This site asked an antibody to cover a hydrophobic patch of leucine, valine and phenylalanine while accommodating an arginine and a cluster of acidic side chains beside it. The target was a type II toxin-antitoxin system HicA family toxin from Methanomicrobia, and the binder was an antibody Fv. All structures and binding effects described here were computed, not measured.

Target sequence: MTKFPLLPARKVINALVRLGYSIDHQKGSHIVLKSHDNQRTIVVPDHHELDRGTLKAIIKQAGIDIEDLLSVLLLF

Starting design: VH: DVQLKQSGPGLVQPSQSLSITCTVSGFSRTPPIDHWVRQSPGKGLEWLGVIFLGGRKLYNAAFISRLTISKDNSKSQVFFKMNSLQANDTGIYYCGRETPGFSMGYWGQGTSVTVSS VL: DIQMTQTTSSLSASLGDRVTISCRASQDIDNFLNWYQQKPDGTVKLLIYYASNLYSGVPSRFSGSGSGTDYSLTISNLEQEDIATYFCQQAYTPHTTFGGGTKLEIK

Backbone model:
Amino acid sequence: MTKFPLLPARKVINALVRLGYSIDHQKGSHIVLKSHDNQRTIVVPDHHELDRGTLKAIIKQAGIDIEDLLSVLLLF
Amino acid sequence: DVQLKQSGPGLVQPSQSLSITCTVSGFSRTPPIDHWVRQSPGKGLEWLGVIFLGGRKLYNAAFISRLTISKDNSKSQVFFKMNSLQANDTGIYYCGRETPGFSMGYWGQGTSVTVSS
Amino acid sequence: DIQMTQTTSSLSASLGDRVTISCRASQDIDNFLNWYQQKPDGTVKLLIYYASNLYSGVPSRFSGSGSGTDYSLTISNLEQEDIATYFCQQAYTPHTTFGGGTKLEIK
Repeated sequence: MTKFPLLPARKVINALVRLGYSIDHQKGSHIVLKSHDNQRTIVVPDHHELDRGTLKAIIKQAGIDIEDLLSVLLLF
Repeated sequence: DVQLKQSGPGLVQPSQSLSITCTVSGFSRTPPIDHWVRQSPGKGLEWLGVIFLGGRKLYNAAFISRLTISKDNSKSQVFFKMNSLQANDTGIYYCGRETPGFSMGYWGQGTSVTVSS
Repeated sequence: DIQMTQTTSSLSASLGDRVTISCRASQDIDNFLNWYQQKPDGTVKLLIYYASNLYSGVPSRFSGSGSGTDYSLTISNLEQEDIATYFCQQAYTPHTTFGGGTKLEIK
């Protein structure tokens, strides 16, 4: 079974940017990102560590495979 | 050692489509994230788009209406198709494999494309 | 789009020389700057990634430096095989952009 890792919000945000998102603004402890085509909006809690359920929800909202996110993180 | 080999036609008439296949061989230590770049006299090196491991794609906005990048993982092939070519699309087209620093550590040999007027 | 400027389009030097090629970004690119060598036959090779890391198999006479908006590629002890055009690339954004190139010739 594919395990979702524990990741800092900032690493997830950096990977999302590489995958076609832009930081739109911050609202409190949450960072709002929009896809380049503005068709998707996602919200990432700016935590030192995102739990696995939160990461799974973010990836689903973003329309991104976990493997794409992890593959991009290997290239930083 | 990773090698990228390109195939496709070199002479294209105006308004026709360009299709290039990039075939990847050898063992890659990096995930298959592949880019297309062209070099033209007017604009130098120009990024066209990328296809990620899972098939997600990003395109240069100037090309998104006429460019399709796709792949067949079972054959280790990446495909480039660009429609409606004009004279200023003349140039050398490269595929490349992404490496750390979001660099292109492996390049195809290039496909020289001439769009006759 | 982030513009990458290589103000020197052509450079002539002697064998054994130390050569420095400059690249400037239109904004801070946080060291996401890569250098490439294009030989006259069109072959392209990565030299330096993330501003200063030497890519595997590249001779140690190549080095990269800089930060922010200003970056440099240095070739020490210039050799005949170094005849090529050198390009910088910003990879700070997914829409990556390249400098116009610097053609190096041996006099």

Numbering is sequential along each chain and follows no antibody scheme. Binder residues are marked heavy-chain or light-chain, and unmarked residues are the target's. Each round edited the best design so far, called the reference.

## Round 1

The binder carrying heavy-chain Phe52Tyr + Pro100Lys was predicted to underperform the starting reference. The tyrosine kept the packing against Leu19 and Val72 and added a hydrogen bond to the Arg18 backbone. The lysine only grazed Leu75, where the proline had rested. That loss may have outweighed the new bond, although the edits were not separated.

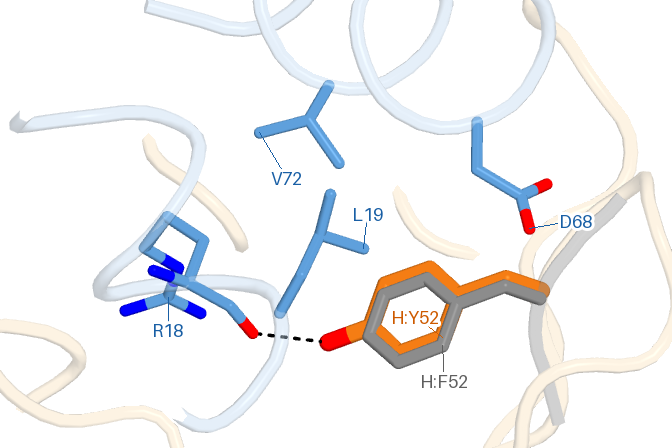
Heavy-chain Phe52Tyr, with the old side chain gray, the new one orange, and target Arg18, Leu19, Asp68 and Val72 blue. In every panel, a dashed line is a polar contact in that particular model; the text follows the consensus of the predictions, so the two can differ.

## Round 2

Heavy-chain Leu53Ile + light-chain Phe32Pro was neutral for predicted binding and was not kept. The isoleucine retained the backbone hydrogen bond to Asp68 and traded packing on Ser71 for Asp68. The proline let go of Phe76, but light-chain Tyr50 picked up that contact, perhaps compensating.

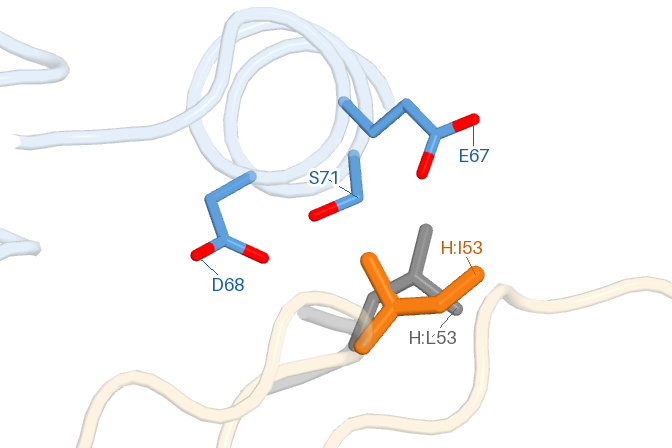
Heavy-chain Leu53Ile with target Glu67, Asp68 and Ser71.

## Round 3

Once heavy-chain Leu58Val + Phe102Ser was made, the modelled grip was far looser than the reference's. The phenylalanine had lain against Arg18, Val72, Leu75 and Phe76, a surface too broad for serine to cover, and the valine fell short of Gly20. Heavy-chain Gly101 also lost its backbone hydrogen bond to Leu75, suggesting a wider disturbance of CDR-H3.

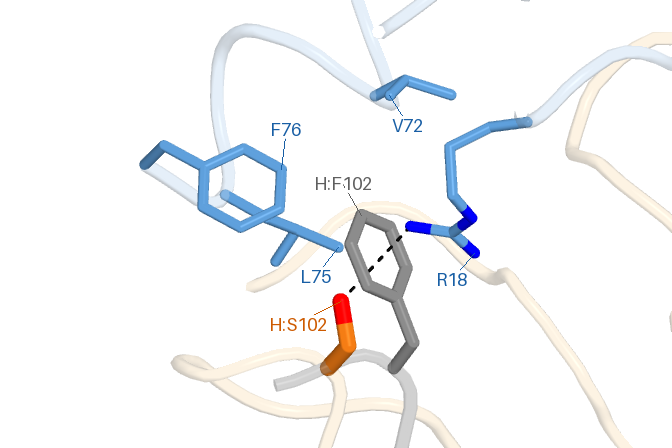
Heavy-chain Phe102Ser with target Arg18, Val72, Leu75 and Phe76.

## Round 4

With heavy-chain Gly54Met + Arg56Lys, predicted binding deteriorated sharply. In CDR-H2, the glycine backbone had bonded to Asp68, while the arginine had packed on Leu19 and Ile64 and hydrogen-bonded to the Leu19 and Gly63 backbones. Neither replacement held a lasting contact, so preserving the positive charge was not enough in this pairing.

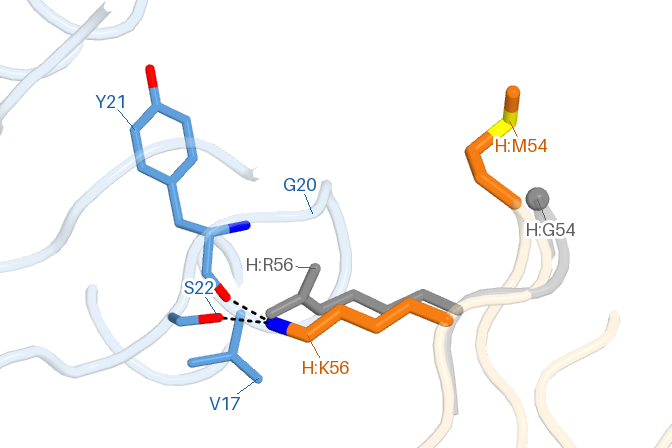
Heavy-chain Gly54Met + Arg56Lys, with the old binder laid onto the new pose, and target Val17, Gly20, Tyr21 and Ser22.

## Round 5

Heavy-chain Phe52Lys + Arg56Trp was a probable impairment, and a large one in the predictions. Both original residues had covered Leu19. The variant could not be placed reliably, so its contacts are unknown, though a lysine would plausibly be ill suited beside nonpolar Leu19 and Val72.

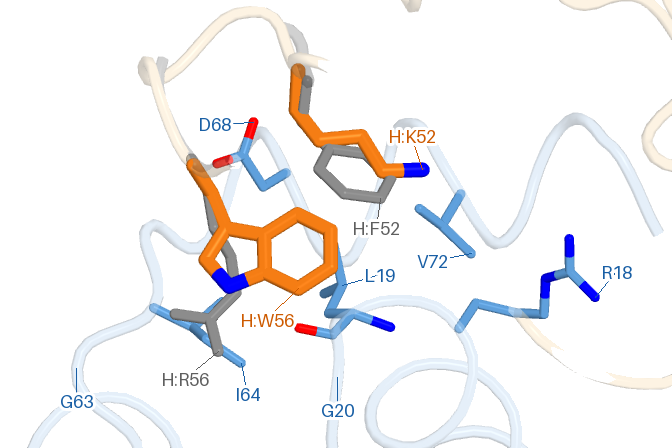
Heavy-chain Phe52Lys + Arg56Trp laid onto the reference pose, with target residues including Leu19, Gly63, Ile64 and Val72.

## Round 6

The binder carrying heavy-chain Ile33Asn + Phe102Tyr roughly matched the reference in predicted binding and did not replace it. The asparagine turned packing on Ser71 into a hydrogen bond. The tyrosine stayed against Arg18 and Val72 and bonded to the Val72 backbone, but gave up Leu75 and Phe76. New polar contacts may have balanced the lost packing.

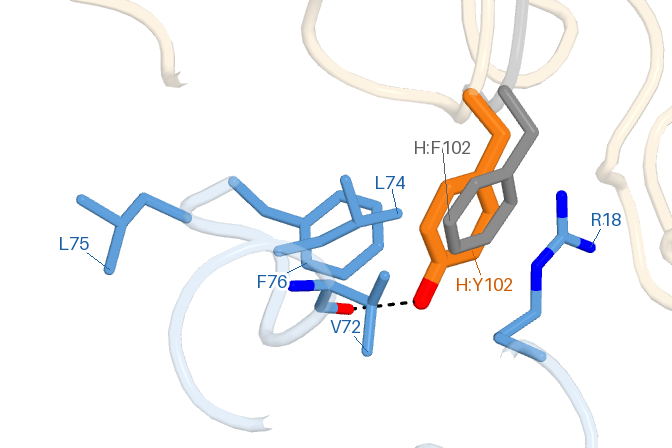
Heavy-chain Phe102Tyr with target Arg18, Val72, Leu74, Leu75 and Phe76.

## Round 7

Heavy-chain Ile33Val + Gly55Ser hurt predicted binding. The valine touched Leu75 where the isoleucine had touched Ser71, and heavy-chain Pro100 came off Leu75. The serine, like the glycine before it, hardly reached Asp68. Altered packing or reduced backbone freedom could have been responsible.

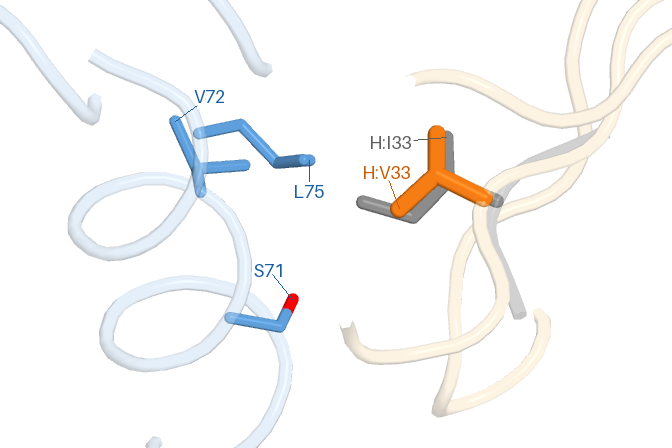
Heavy-chain Ile33Val with target Ser71, Val72 and Leu75.

## Round 8

After heavy-chain Arg56Glu + Phe102Trp, the binder was expected to hold the target far more loosely than the reference did. No dependable pose emerged. Glutamate cannot donate arginine's hydrogen bonds to the Leu19 and Gly63 backbones, and tryptophan may have been too bulky near Leu75 and Phe76, but both explanations are conjecture.

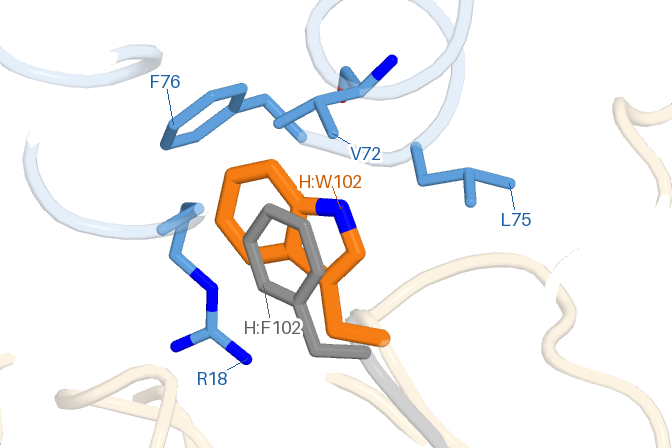
Heavy-chain Phe102Trp laid onto the reference pose, with target Arg18, Val72, Leu75 and Phe76.

## Round 9

With heavy-chain Pro31Asn + Ile33Arg, computed binding fell far below the reference. The CDR-H1 proline had sat on the target helix at Ser71, Leu74 and Leu75, whereas the asparagine found no stable contact. Heavy-chain Thr30 lost Leu75 too. The arginine hydrogen-bonded to Ser71, apparently a poor return for that nonpolar cover.

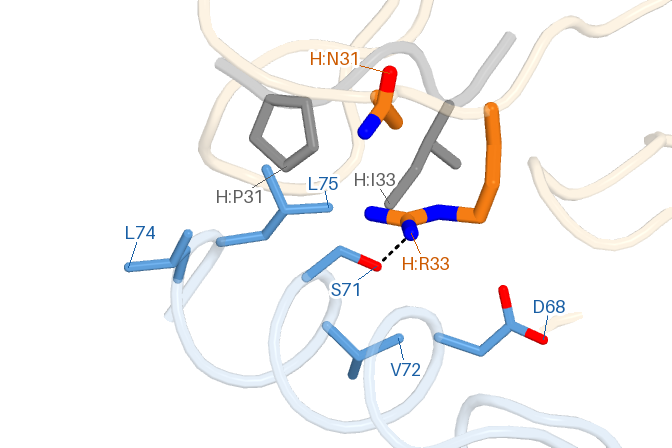
Heavy-chain Pro31Asn + Ile33Arg with target Asp68, Ser71, Val72, Leu74 and Leu75.

## Round 10

Heavy-chain Leu58Phe + light-chain Tyr92Glu was modelled as a severe impairment. The phenylalanine covered Leu19 and Gly20 as the leucine had. The glutamate made a backbone hydrogen bond to Arg18, which the tyrosine had only brushed. These contacts did not explain the drop.

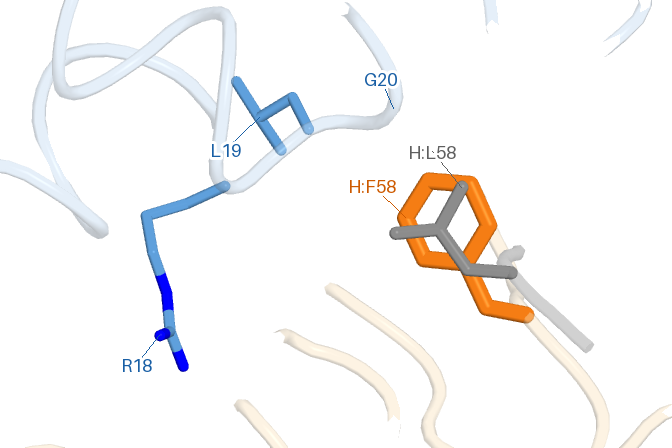
Heavy-chain Leu58Phe with target Arg18, Leu19 and Gly20.

## Round 11

The binder carrying light-chain Phe32Trp + His95Phe was predicted to outperform the reference, and both edits were carried forward. The CDR-L1 tryptophan kept the contact with Phe76 while offering a broader ring. In CDR-L3, the phenylalanine reached His36, where the histidine had lacked any steady partner. Added aromatic packing was a likely cause, though neither edit was tested alone.

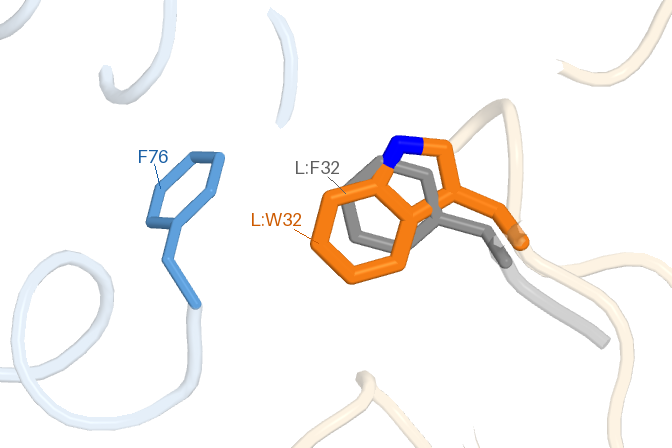
Light-chain Phe32Trp with target Phe76.

## Round 12

Heavy-chain Phe52Leu + Gly101Tyr badly hurt predicted binding relative to the new reference. The edits removed a ring from Leu19 and Val72 and put bulk where the glycine had bonded, backbone to backbone, with Leu75. So close an approach may leave no room for tyrosine, but the pose was too uncertain to tell.

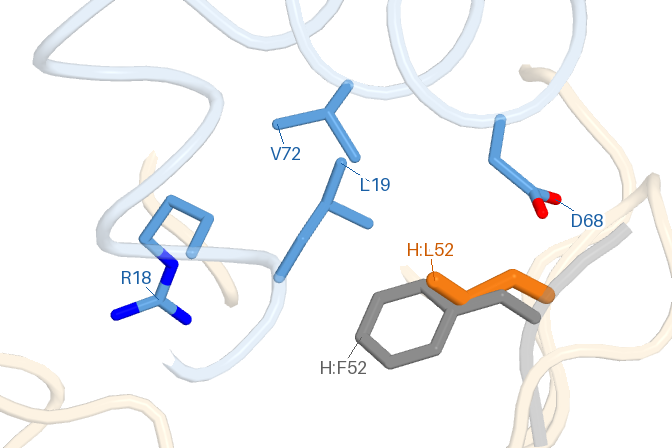
Heavy-chain Phe52Leu with target Arg18, Leu19, Asp68 and Val72.

## Round 13

Once light-chain Thr93Ile + Pro94Ala was made, the modelled grip was about as tight as before, and the reference stood. The isoleucine skimmed Arg18 as the threonine had. The alanine kept Arg18 but lost Val17, while light-chain Phe95 gained Gly20. This stretch of CDR-L3 seemed tolerant of modest repacking.

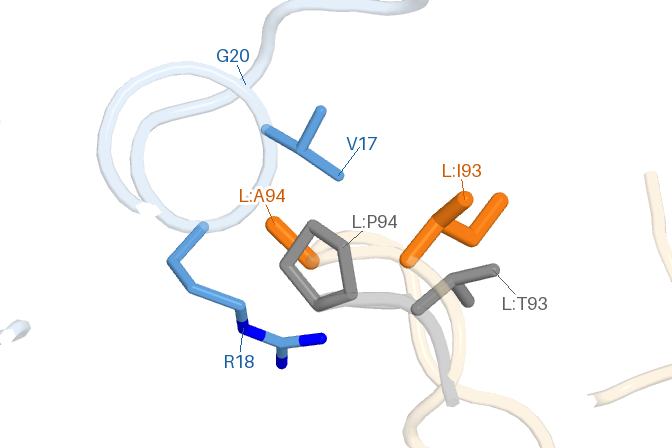
Light-chain Thr93Ile + Pro94Ala with target Val17, Arg18 and Gly20.

## Round 14

With heavy-chain Leu53His + Phe102Glu, predicted binding deteriorated greatly. The histidine surrendered the leucine's packing on Glu67 and Ser71 and its backbone bond to Asp68. The glutamate formed a salt bridge with Arg18 but left Leu75 and Phe76, and heavy-chain Thr30, Pro31 and Glu98 also lost Leu75. The charge pair apparently could not repay so much lost packing.

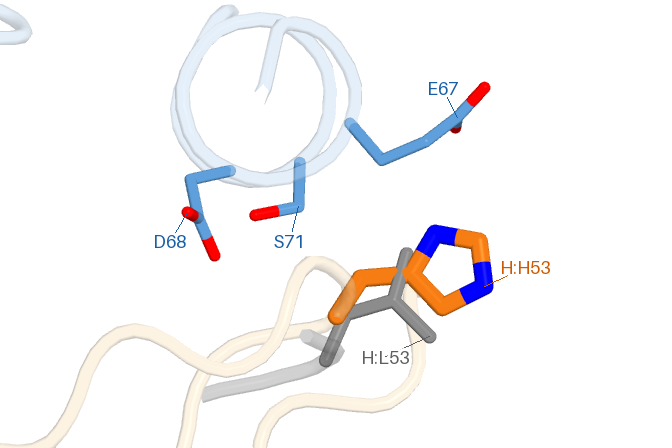
Heavy-chain Leu53His with target Glu67, Asp68 and Ser71.

## Round 15

Heavy-chain Glu98Asn + light-chain Thr93Gln came out as a large predicted impairment. The glutamate, despite its charge, had packed against Leu75, which the shorter asparagine scarcely reached. Heavy-chain Thr30, Pro100 and Gly101 lost their hold on Leu75 as well. The glutamine remained marginal beside Arg18, so loosening around Leu75 seemed the likelier cause.

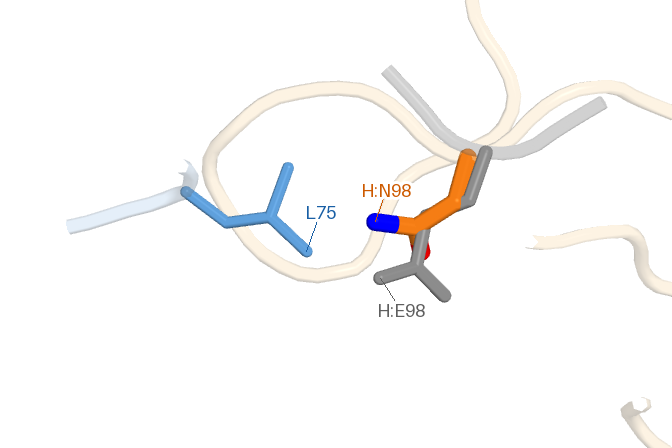
Heavy-chain Glu98Asn with target Leu75.

## Round 16

The binder carrying heavy-chain Gly54Ser + light-chain Thr93Asn outperformed the reference in predicted binding and replaced it. The serine kept the backbone bond to Asp68, added a side-chain hydrogen bond to it, and packed against Asp65 and Glu67. A small hydroxyl donor plausibly suited this acidic cluster. The asparagine still only brushed Arg18, although a contribution from it was not excluded.

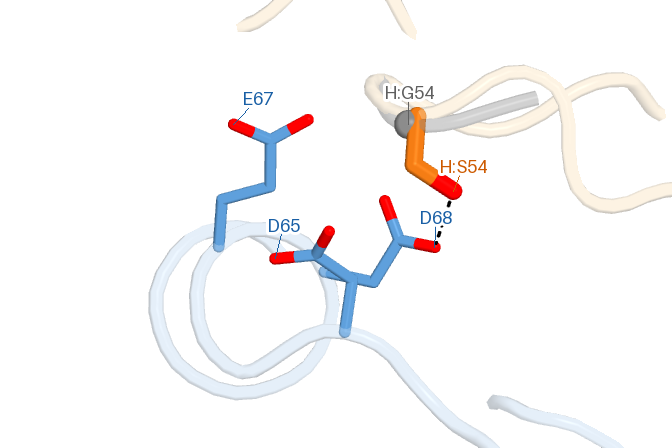
Heavy-chain Gly54Ser with target Asp65, Glu67 and Asp68.

## Round 17

Heavy-chain Ser54Gly + Arg56Tyr hurt computed binding. The return to glycine removed the serine's added contacts, and heavy-chain Leu53 lost its backbone bond to Asp68. The tyrosine reproduced what the arginine did in this reference, bonding to the Leu19 backbone and packing on Leu19 and Ile64. That pointed toward the acidic cluster, though losing the positive charge may also have mattered.

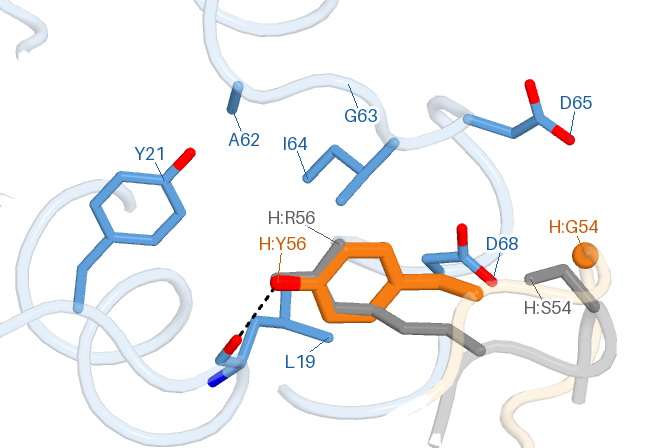
Heavy-chain Ser54Gly + Arg56Tyr with target residues including Leu19, Ile64, Asp65 and Asp68.

## Round 18

After heavy-chain Ser54Tyr + Phe102Leu, the expected grip was far looser than the reference's. The tyrosine still lay against Asp65 and Glu67 but lacked the serine's side-chain bond to Asp68. The leucine held only Arg18, leaving Leu75 and Phe76. Heavy-chain Gly101 lost its bond to Leu75 and light-chain Trp32 lost Phe76, so both regions probably suffered.

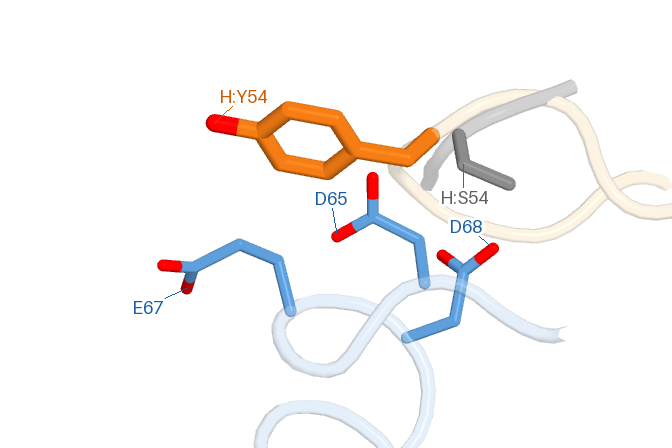
Heavy-chain Ser54Tyr with target Asp65, Glu67 and Asp68.

## The final design and what the site favored

The best design came from round 16 and was predicted to bind far better than the start. It carried heavy-chain Gly54Ser and light-chain Phe32Trp + Thr93Asn + His95Phe.

Final design: VH: DVQLKQSGPGLVQPSQSLSITCTVSGFSRTPPIDHWVRQSPGKGLEWLGVIFLSGRKLYNAAFISRLTISKDNSKSQVFFKMNSLQANDTGIYYCGRETPGFSMGYWGQGTSVTVSS VL: DIQMTQTTSSLSASLGDRVTISCRASQDIDNWLNWYQQKPDGTVKLLIYYASNLYSGVPSRFSGSGSGTDYSLTISNLEQEDIATYFCQQAYNPFTTFGGGTKLEIK

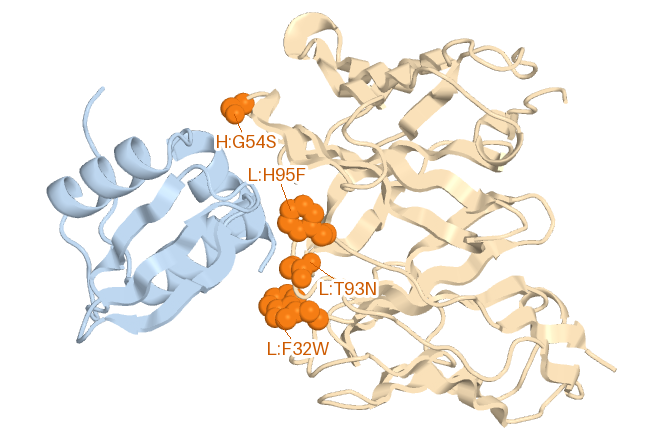
The final complex, with the target pale blue, the binder pale orange and side chains that differ from the start as orange spheres.

The predictions favored close cover of Leu75, supplied by heavy-chain Thr30, Pro31, Glu98, Pro100 and Phe102, with a backbone hydrogen bond from heavy-chain Gly101. Heavy-chain position 102 appeared to need a single aromatic ring, either phenylalanine or tyrosine. Around Leu19, the preferred set was heavy-chain Phe52, Leu58 and Arg56, combining nonpolar packing with a long donor that reached the target backbone.

At the acidic cluster, the predictions favored an aliphatic residue at heavy-chain position 53 and a small hydrogen-bond donor, serine, at 54. They also favored aromatic light-chain Trp32 and Phe95 against the target's Phe76 and His36, while light-chain positions 93 and 94 looked more permissive.

They disfavored variants with bulk at heavy-chain positions 54 or 101, replacements for heavy-chain Phe52 or Arg56, or a salt bridge to Arg18 gained at the expense of packing on Leu75. Because every round paired its edits, each single-position preference remains an inference.